# Designing a minibinder against a PadR family regulator

The target is a PadR family transcriptional regulator from Clavibacter michiganensis, or possibly one domain of it.

Target sequence: MSGVPTRQHPPERSFWNKAVLSLLVLHAIYAFERAHGYKVVSYLRDELALDVRGGTVYPLLNALETQGLLASIWLPGSGGPGRKEYYVTPDGKMELDRSCKTWFLFSETVSEALIKTAKEGGQ

The site spans helices bearing Tyr38, Tyr58 and Asn62, a nearby loop bearing Arg53, and strands bearing Trp74, Arg83 and Lys84. A glycine-rich loop, from Gly77 to Gly82, joins those strands.

The binder has 74 residues, with two helices and a loop at each end.

Starting design: DFDQFFQFKNPEDKKRAKKYITRIAKLKKKIKKNLKKLASGEGGNKEAIIRRIEKLQDKLDDVLDEFFKWADEQ

Predicted complex (target, then binder):
């Protein structure tokens, strides 16, 4: 109990859910056009500062492929094991677009409600 | 189940993958043992058992992440 987390995240860092991570995984792969799984992990962790690891991301990749939102091809490794590279399917692009619109509308509504408090705090 | 993400062709890669898989299995067993202690009330202080499970889960997550990184980037 005496330890303070050194990562400086709230104690309830599971603030996001699978739907939000699924959206971000689709976004990442679409932005890269094609990506292997660990490139997505690195992007989410390093560029978006999310506390995620391969054990969370790889099951999401598998789920999105099973749903038909991602597809993959097998590529030989250049010095290691063969690996999958993922790309977003047409259905995946439709879902990405729909989810982005829903997120922007929701986030705008929440931000408008909260911005009054932020202004009154002098920040 | 890692076969759905990776193909291990040469013996050296298979050997390295097996080392990761063995370590992952050992950590899962330790977590399962501690979960049984928690459910049964054996093994002492409940809070100490919970903290031990959390540390083991963090280590398991790290080993999994290291394995995925090696397999996908090498």
């Amino acid at each position: 109990m005496s330890g303070v987390p050194t990562r400086q995240h709230p104690p309830e860092r599971s603030f996001w859910n699978k739907a939000v991570l699924s959206l971000l995984v689709l976004h990442a792969i679409y932005a890269f056009e094609r990506a292997h799984g660990y490139k997505v992990v690195s992007y989410l962790r390093d560029e978006l500062a999310l506390d995620v690891r391969g054990g969370t991301v790889y099951p999401l990749l598998n789920a999105l492929e099973t749903q038909g939102l991602l597809a993959s091809i097998w590529l030989p490794g250049s010095g290691g094991p063969g690996r999958k590279e993922y790309y977003v399917t047409p259905d995946g692009k439709m879902e990405l677009d729909r989810s982005c619109k829903t997120w922007f509308l929701f986030s705008e509504t929440v931000s408008e409600a909260l911005i009054k408090t932020a202004k009154e705090g002098g920040q | 189940d890692f076969d759905q993400f990776f193909q291990f062709k040469n013996p050296e890669d298979k050997k390295r993958a097996k080392k990761y898989i063995t370590r992952i299995a050992k950590l899962k067993k330790k977590i399962k043992k501690n979960l049984k202690k928690l459910a049964s009330g054996e093994g002492g202080n409940k809070e100490a058992i919970i903290r031990r499970i959390e540390k083991l889960q963090d280590k398991l997550d790290d080993v999994l992440d290291e394995f995925f990184k090696w397999a996908d980037e090498q």

Every structure and outcome here is computed, and none is measured. Each variant is compared with its parent, the best design up to that point.

## 1. What does Phe6Met do?

It causes a large predicted loss. Phe6, in the binder's N-terminal loop, rests against the target's Tyr58, and with methionine the complex cannot be modelled reliably. A flexible chain may be a poor replacement for a flat, rigid ring beside tyrosine.

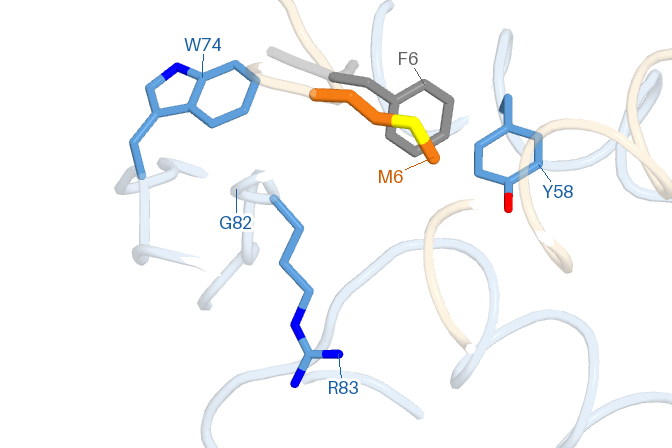
Phe6Met near the target's Tyr58, Trp74 and Arg83, with the old side chain gray, the new one orange and target residues blue. These views use one predicted model apiece and draw its polar contacts as dashes; a bond that most other predictions lack is treated as absent in the text.

## 2. How does Gln74Asn fare?

This is a predicted gain, and it becomes the parent. Gln74, the binder's last residue, makes a backbone-to-backbone hydrogen bond with the target's Gly80. Asparagine instead lies against Gly77 and Gly80 and hydrogen bonds to the backbone of Ser78 and Pro81. The binder's Asp13 and Trp70 also come to touch Pro81. The shorter amide seems to suit a loop that offers mostly backbone.

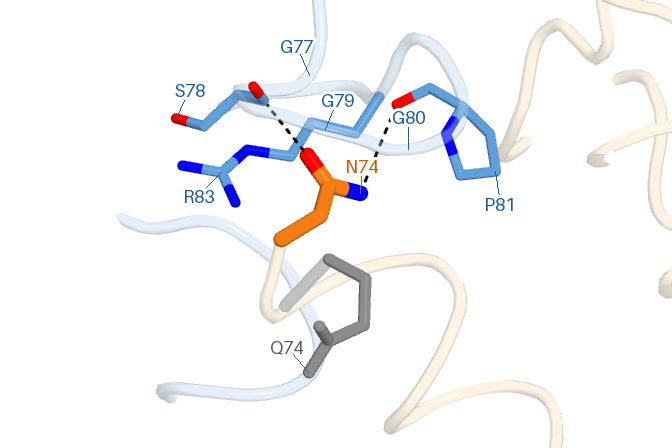
Gln74Asn beside the target's loop from Gly77 to Pro81.

## 3. What follows from Gln4Phe?

Predicted binding is essentially unchanged, so the parent stays. In the binder's N-terminal loop, Gln4 hydrogen bonds to the target's Asn62. Phenylalanine only leans on Asn62, but keeps the backbone hydrogen bond to Lys84. Packing may compensate for the missing polar link.

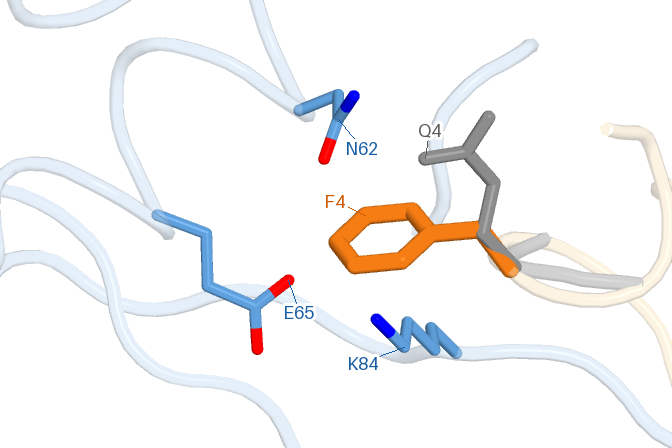
Gln4Phe with the target's Asn62, Glu65 and Lys84.

## 4. What happens with Gln7Phe, Lys69Glu and Asp72Glu?

Together they bring a large predicted loss, with no dependable binding arrangement. In the parent, Gln7 touches the target's Trp74 and pairs backbones with Gly82, while Lys69 in the second helix meets Tyr38. Asp72 hydrogen bonds to the target's Tyr58 and the backbone of Gly37 and Tyr38. Lengthening it could upset that network, though no substitution is tested alone.

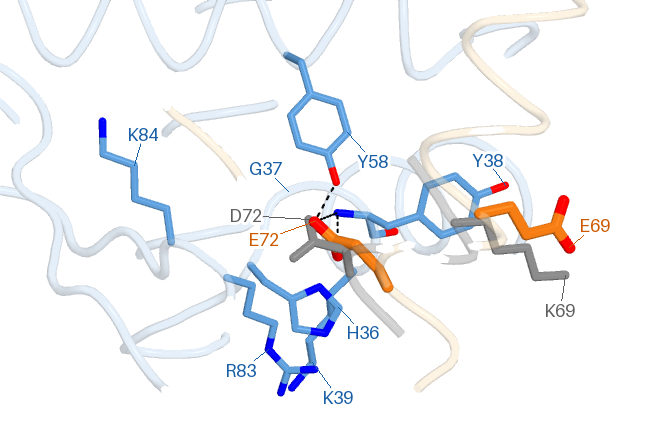
Asp72Glu and Lys69Glu near the target's His36, Gly37, Tyr38 and Tyr58.

## 5. How about Phe6Tyr, Asp65Ser and Glu73Gln?

The predicted loss is large, and the binder's placement becomes uncertain. The parent's Phe6 lies against the target's Tyr58 and Arg83, and Glu73 against Tyr38. Asp65, in the second helix, hydrogen bonds to Tyr38 and the Gly54 backbone. Serine may fall short of those partners, but the added hydroxyl at position 6 or the lost charge at 73 could also matter.

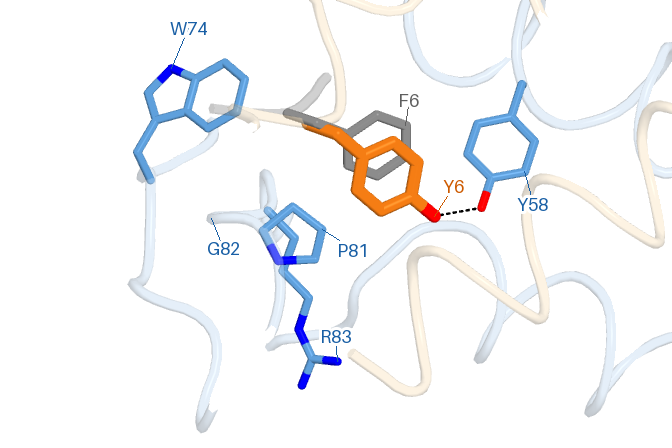
Phe6Tyr with the target's Tyr58, Trp74 and Arg83.

## 6. Where do Phe8Leu, Asp62Glu and Glu73Gly lead?

They lead to a large predicted loss, without a trustworthy model of the complex. In the parent, Phe8 covers the target's Pro81, Asp62 forms a salt bridge with Arg53, and Glu73 touches Tyr38. The variant removes a ring, lengthens an acid and strips away a side chain, and their effects cannot be separated.

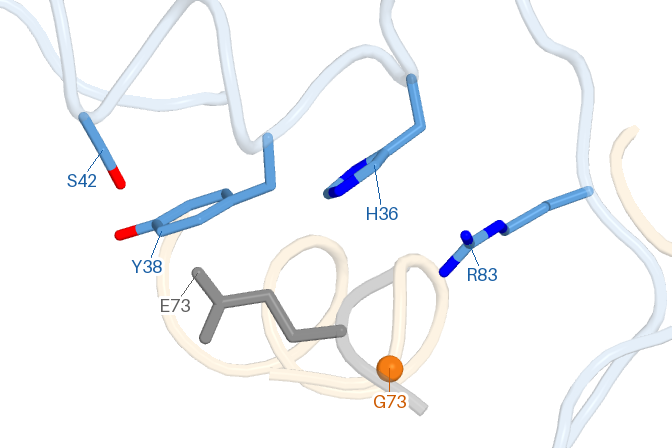
Glu73Gly, with the variant laid onto the earlier design's pose, near the target's His36, Tyr38 and Arg83.

## 7. What is the effect of Phe5Gln?

A large predicted loss results. Phe5 sits in the binder's N-terminal loop against the target's Tyr58 and Asn62, and the glutamine variant finds no convincing position on the target. This patch probably needs a broad nonpolar face, which a slim, polar amide lacks.

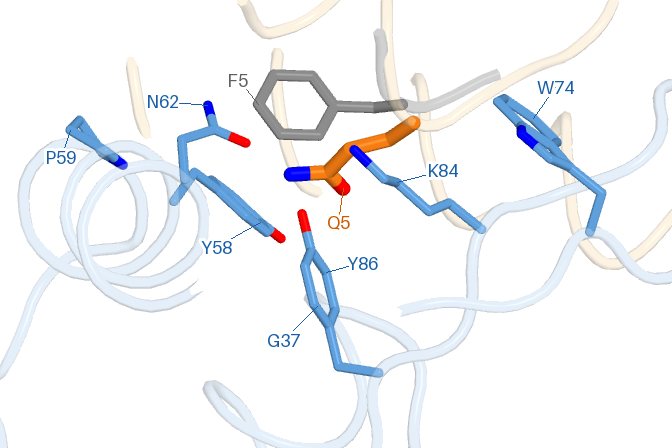
Phe5Gln with the target's Tyr58, Pro59 and Asn62.

## 8. How does Asp61Glu compare?

It gives a predicted gain and is carried forward. Asp61, in the binder's second helix, touches the target's Arg53 and forms a salt bridge with it. Glutamate keeps the contact but not the bridge, and the binder's Asp72 loses its packing against the target's Tyr58. These contacts do not explain the gain. Glutamate generally favors helices more than aspartate does, which might contribute.

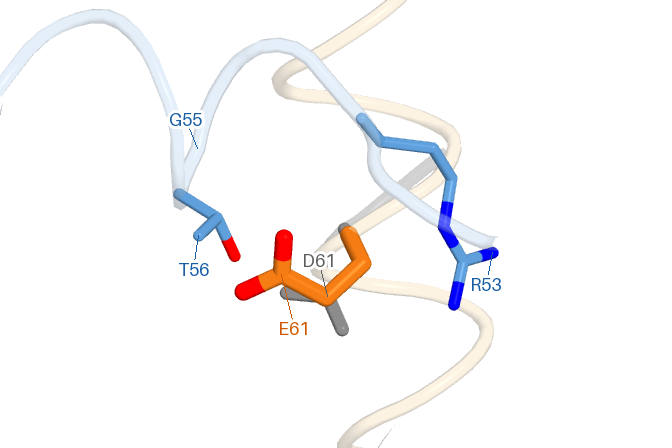
Asp61Glu near the target's Arg53, Gly55 and Thr56.

## 9. What comes of Phe5Trp, Lys9Asp and Lys18Ala?

The combination yields a predicted gain and becomes the parent. Like phenylalanine, Trp5 lies against the target's Tyr58 and Asn62, and it adds a hydrogen bond to the Tyr58 backbone. Binder positions 9, in the loop, and 18, in the first helix, have no lasting target contact before or after. The indole's broad face and NH donor offer a plausible explanation, but removing the lysines also shifts the charge, so the credit remains unassigned.

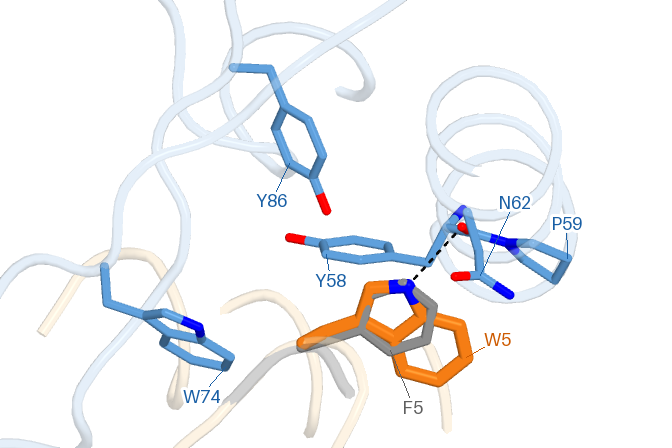
Phe5Trp with the target's Tyr58, Pro59 and Asn62.

## 10. And Trp5Leu?

Leucine produces a large predicted loss. It still touches the target's Tyr58, but gives up the hydrogen bond to that backbone and the contact with Asn62. The binder's Gln4 also loses its hydrogen bond to Asn62. Together with the glutamine result, this suggests that position 5 needs an aromatic ring, and that hydrophobicity alone is insufficient.

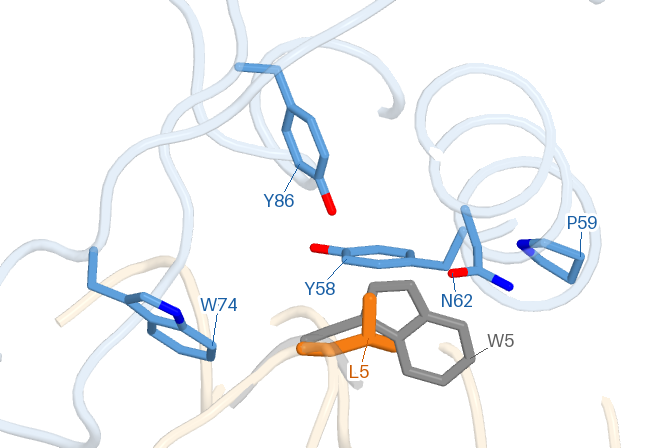
Trp5Leu with the target's Tyr58, Asn62 and Trp74.

## 11. What do Phe8Tyr, Asp65Ser and Ala71Glu do?

The result is a large predicted loss, with the binding geometry unresolved. The parent's Phe8 rests on the target's Pro81, Asp65 bonds to Tyr38 and Gly54, and Ala71, late in the second helix, just grazes Pro81 and Arg83. Asp65Ser appears in a losing variant again, but adding a hydroxyl or a bulkier acid near the proline could be equally responsible.

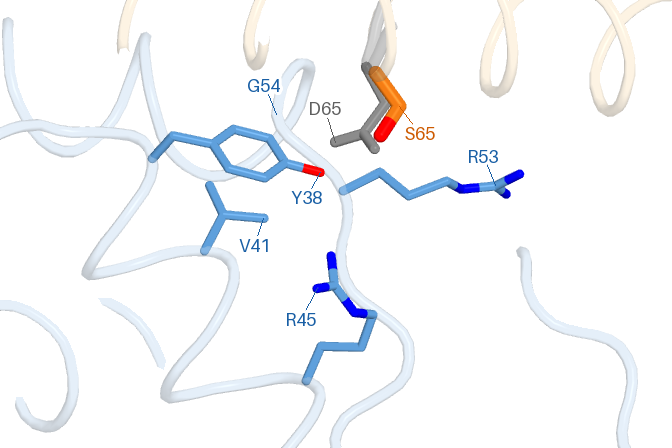
Asp65Ser, with the variant laid onto the earlier design's pose, near the target's Tyr38, Arg45, Arg53 and Gly54.

## 12. How do Asp3Leu, Phe8Tyr and Asp72Glu turn out?

Here the predicted loss is large, and no reliable complex emerges. The parent's Asp3 only brushes the target's Trp74, while Phe8 meets Pro81 and Asp72 bonds to Gly37, Tyr38 and Tyr58. The latter two substitutions recur from earlier losses, which makes them suspects without isolating either.

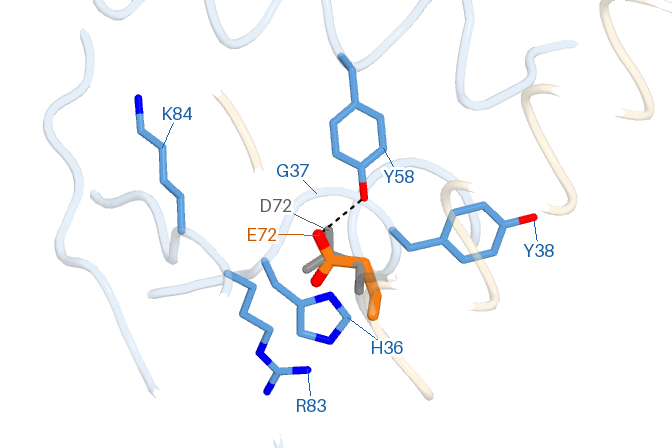
Asp72Glu with the target's His36, Gly37, Tyr38 and Tyr58.

## 13. What about Phe6Val, Phe8Met and Phe68Leu?

These add up to a large predicted loss. Val6 leaves the target's Tyr58 and Arg83 and only skims Trp74, while Met8 scarcely reaches Pro81. Leu68, in the second helix, keeps Gly54 and Tyr58 but loses Tyr38.

The binder's Trp5 and Asn74 also lose hydrogen bonds to the target's Tyr58 and Ser78, respectively. New contacts from binder Leu64 to Gly55 and from the Asn74 backbone to Gly80 do not compensate. Removing the rings together probably leaves the interface underfilled.

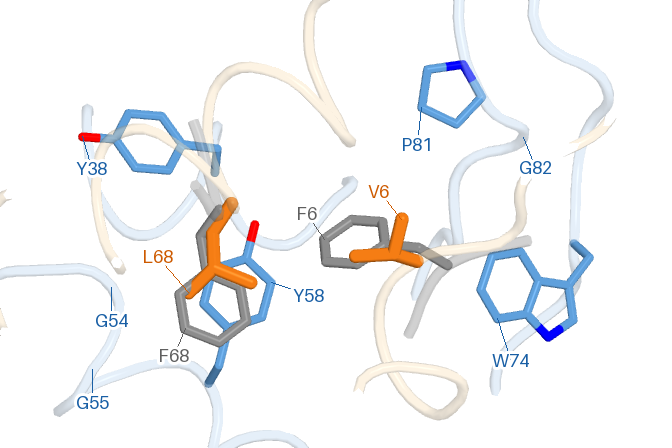
Phe68Leu and Phe6Val near the target's Tyr38, Gly54, Tyr58 and Trp74.

## 14. What does Gln7Tyr bring?

The prediction is about level, and the parent is retained. Like glutamine, tyrosine touches the target's Trp74 and Gly82 and pairs backbones with Gly82. The binder's Ala71 and Asp72 pick up packing against Pro81 and Arg83, respectively, without evident benefit. This loop position may work mainly through its backbone.

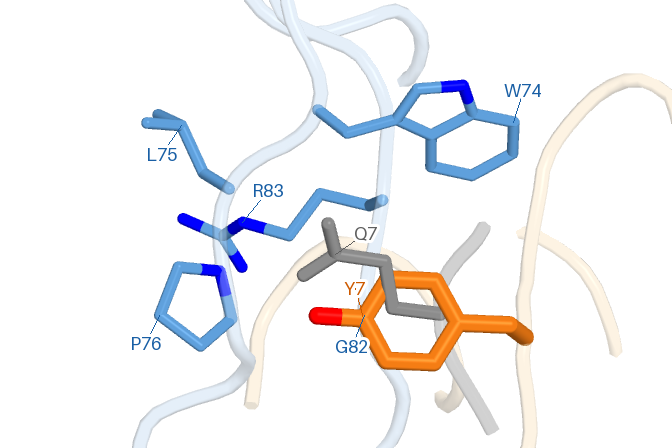
Gln7Tyr with the target's Trp74, Gly82 and Arg83.

## 15. How do Phe6Tyr, Asp65Phe and Asn74Leu perform?

A large predicted loss follows, and the binder cannot be placed with confidence. The parent's Phe6 adjoins the target's Tyr58 and Arg83, Asp65 bonds to Tyr38 and Gly54, and Asn74 bonds to Ser78 and Pro81. Nonpolar side chains at 65 and 74 cannot form hydrogen bonds, a plausible cause, though Tyr6 may share the blame.

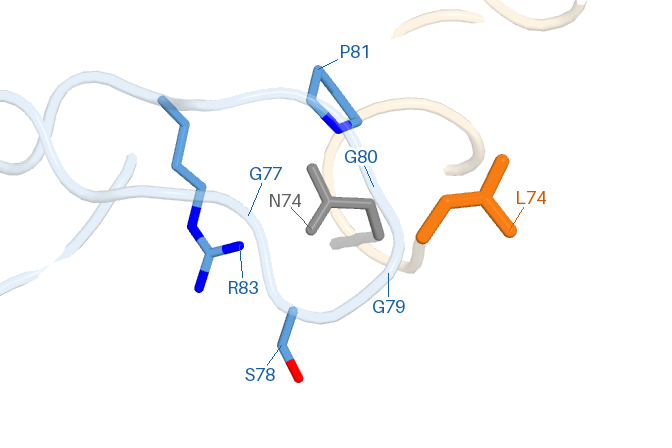
Asn74Leu beside the target's loop from Gly77 to Pro81.

## 16. What does Phe6Trp change?

It registers a predicted loss, so the parent stands. Tryptophan keeps the target's Tyr58 and Arg83 and adds Pro81. The binder's Trp5 gains a backbone bond with Lys84, and Asp65 a salt bridge with Arg45. However, Trp5 loses its hydrogen bond to Tyr58, and Asn74 loses its hold on Gly77 and Ser78. The larger ring seems to disturb its neighbors, so with the methionine result, phenylalanine looks the best fit tried.

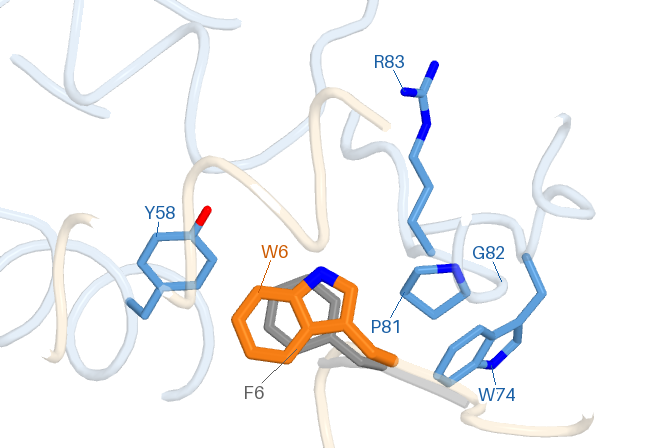
Phe6Trp with the target's Tyr58, Pro81 and Arg83.

## What does this target want from a binder?

The best design is variant 9, carrying Phe5Trp, Lys9Asp, Lys18Ala, Asp61Glu and Gln74Asn. It shows a large predicted gain over the start, with a confidently modelled interface.

Final design: DFDQWFQFDNPEDKKRAAKYITRIAKLKKKIKKNLKKLASGEGGNKEAIIRRIEKLQDKLEDVLDEFFKWADEN

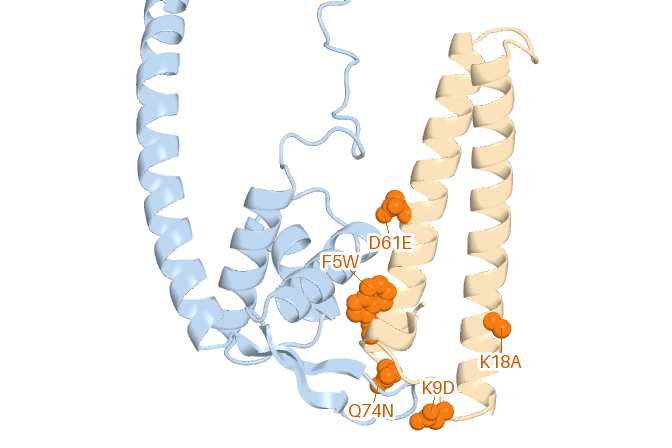
The whole final complex, with the target pale blue, the binder pale orange and side chains that differ from the start as orange spheres.

The predictions favor aromatic rings around the target's Tyr58, most clearly tryptophan or phenylalanine at binder position 5 and phenylalanine at 6. They favor asparagine at 74, against the glycine-rich loop, and glutamate at 61, beside Arg53. Binder positions 4 and 7 accept either glutamine or the aromatic tried there, with their backbone bonds intact.

Evidence is weaker for keeping the binder's Phe8 on Pro81, Phe68 against Tyr38 and Tyr58, Asp62 by Arg53, and the short, hydrogen-bonding Asp65 and Asp72 by Tyr38, since these change only in combinations. The clearest things to avoid are non-aromatic side chains at binder positions 5 and 6, and a larger ring at 6.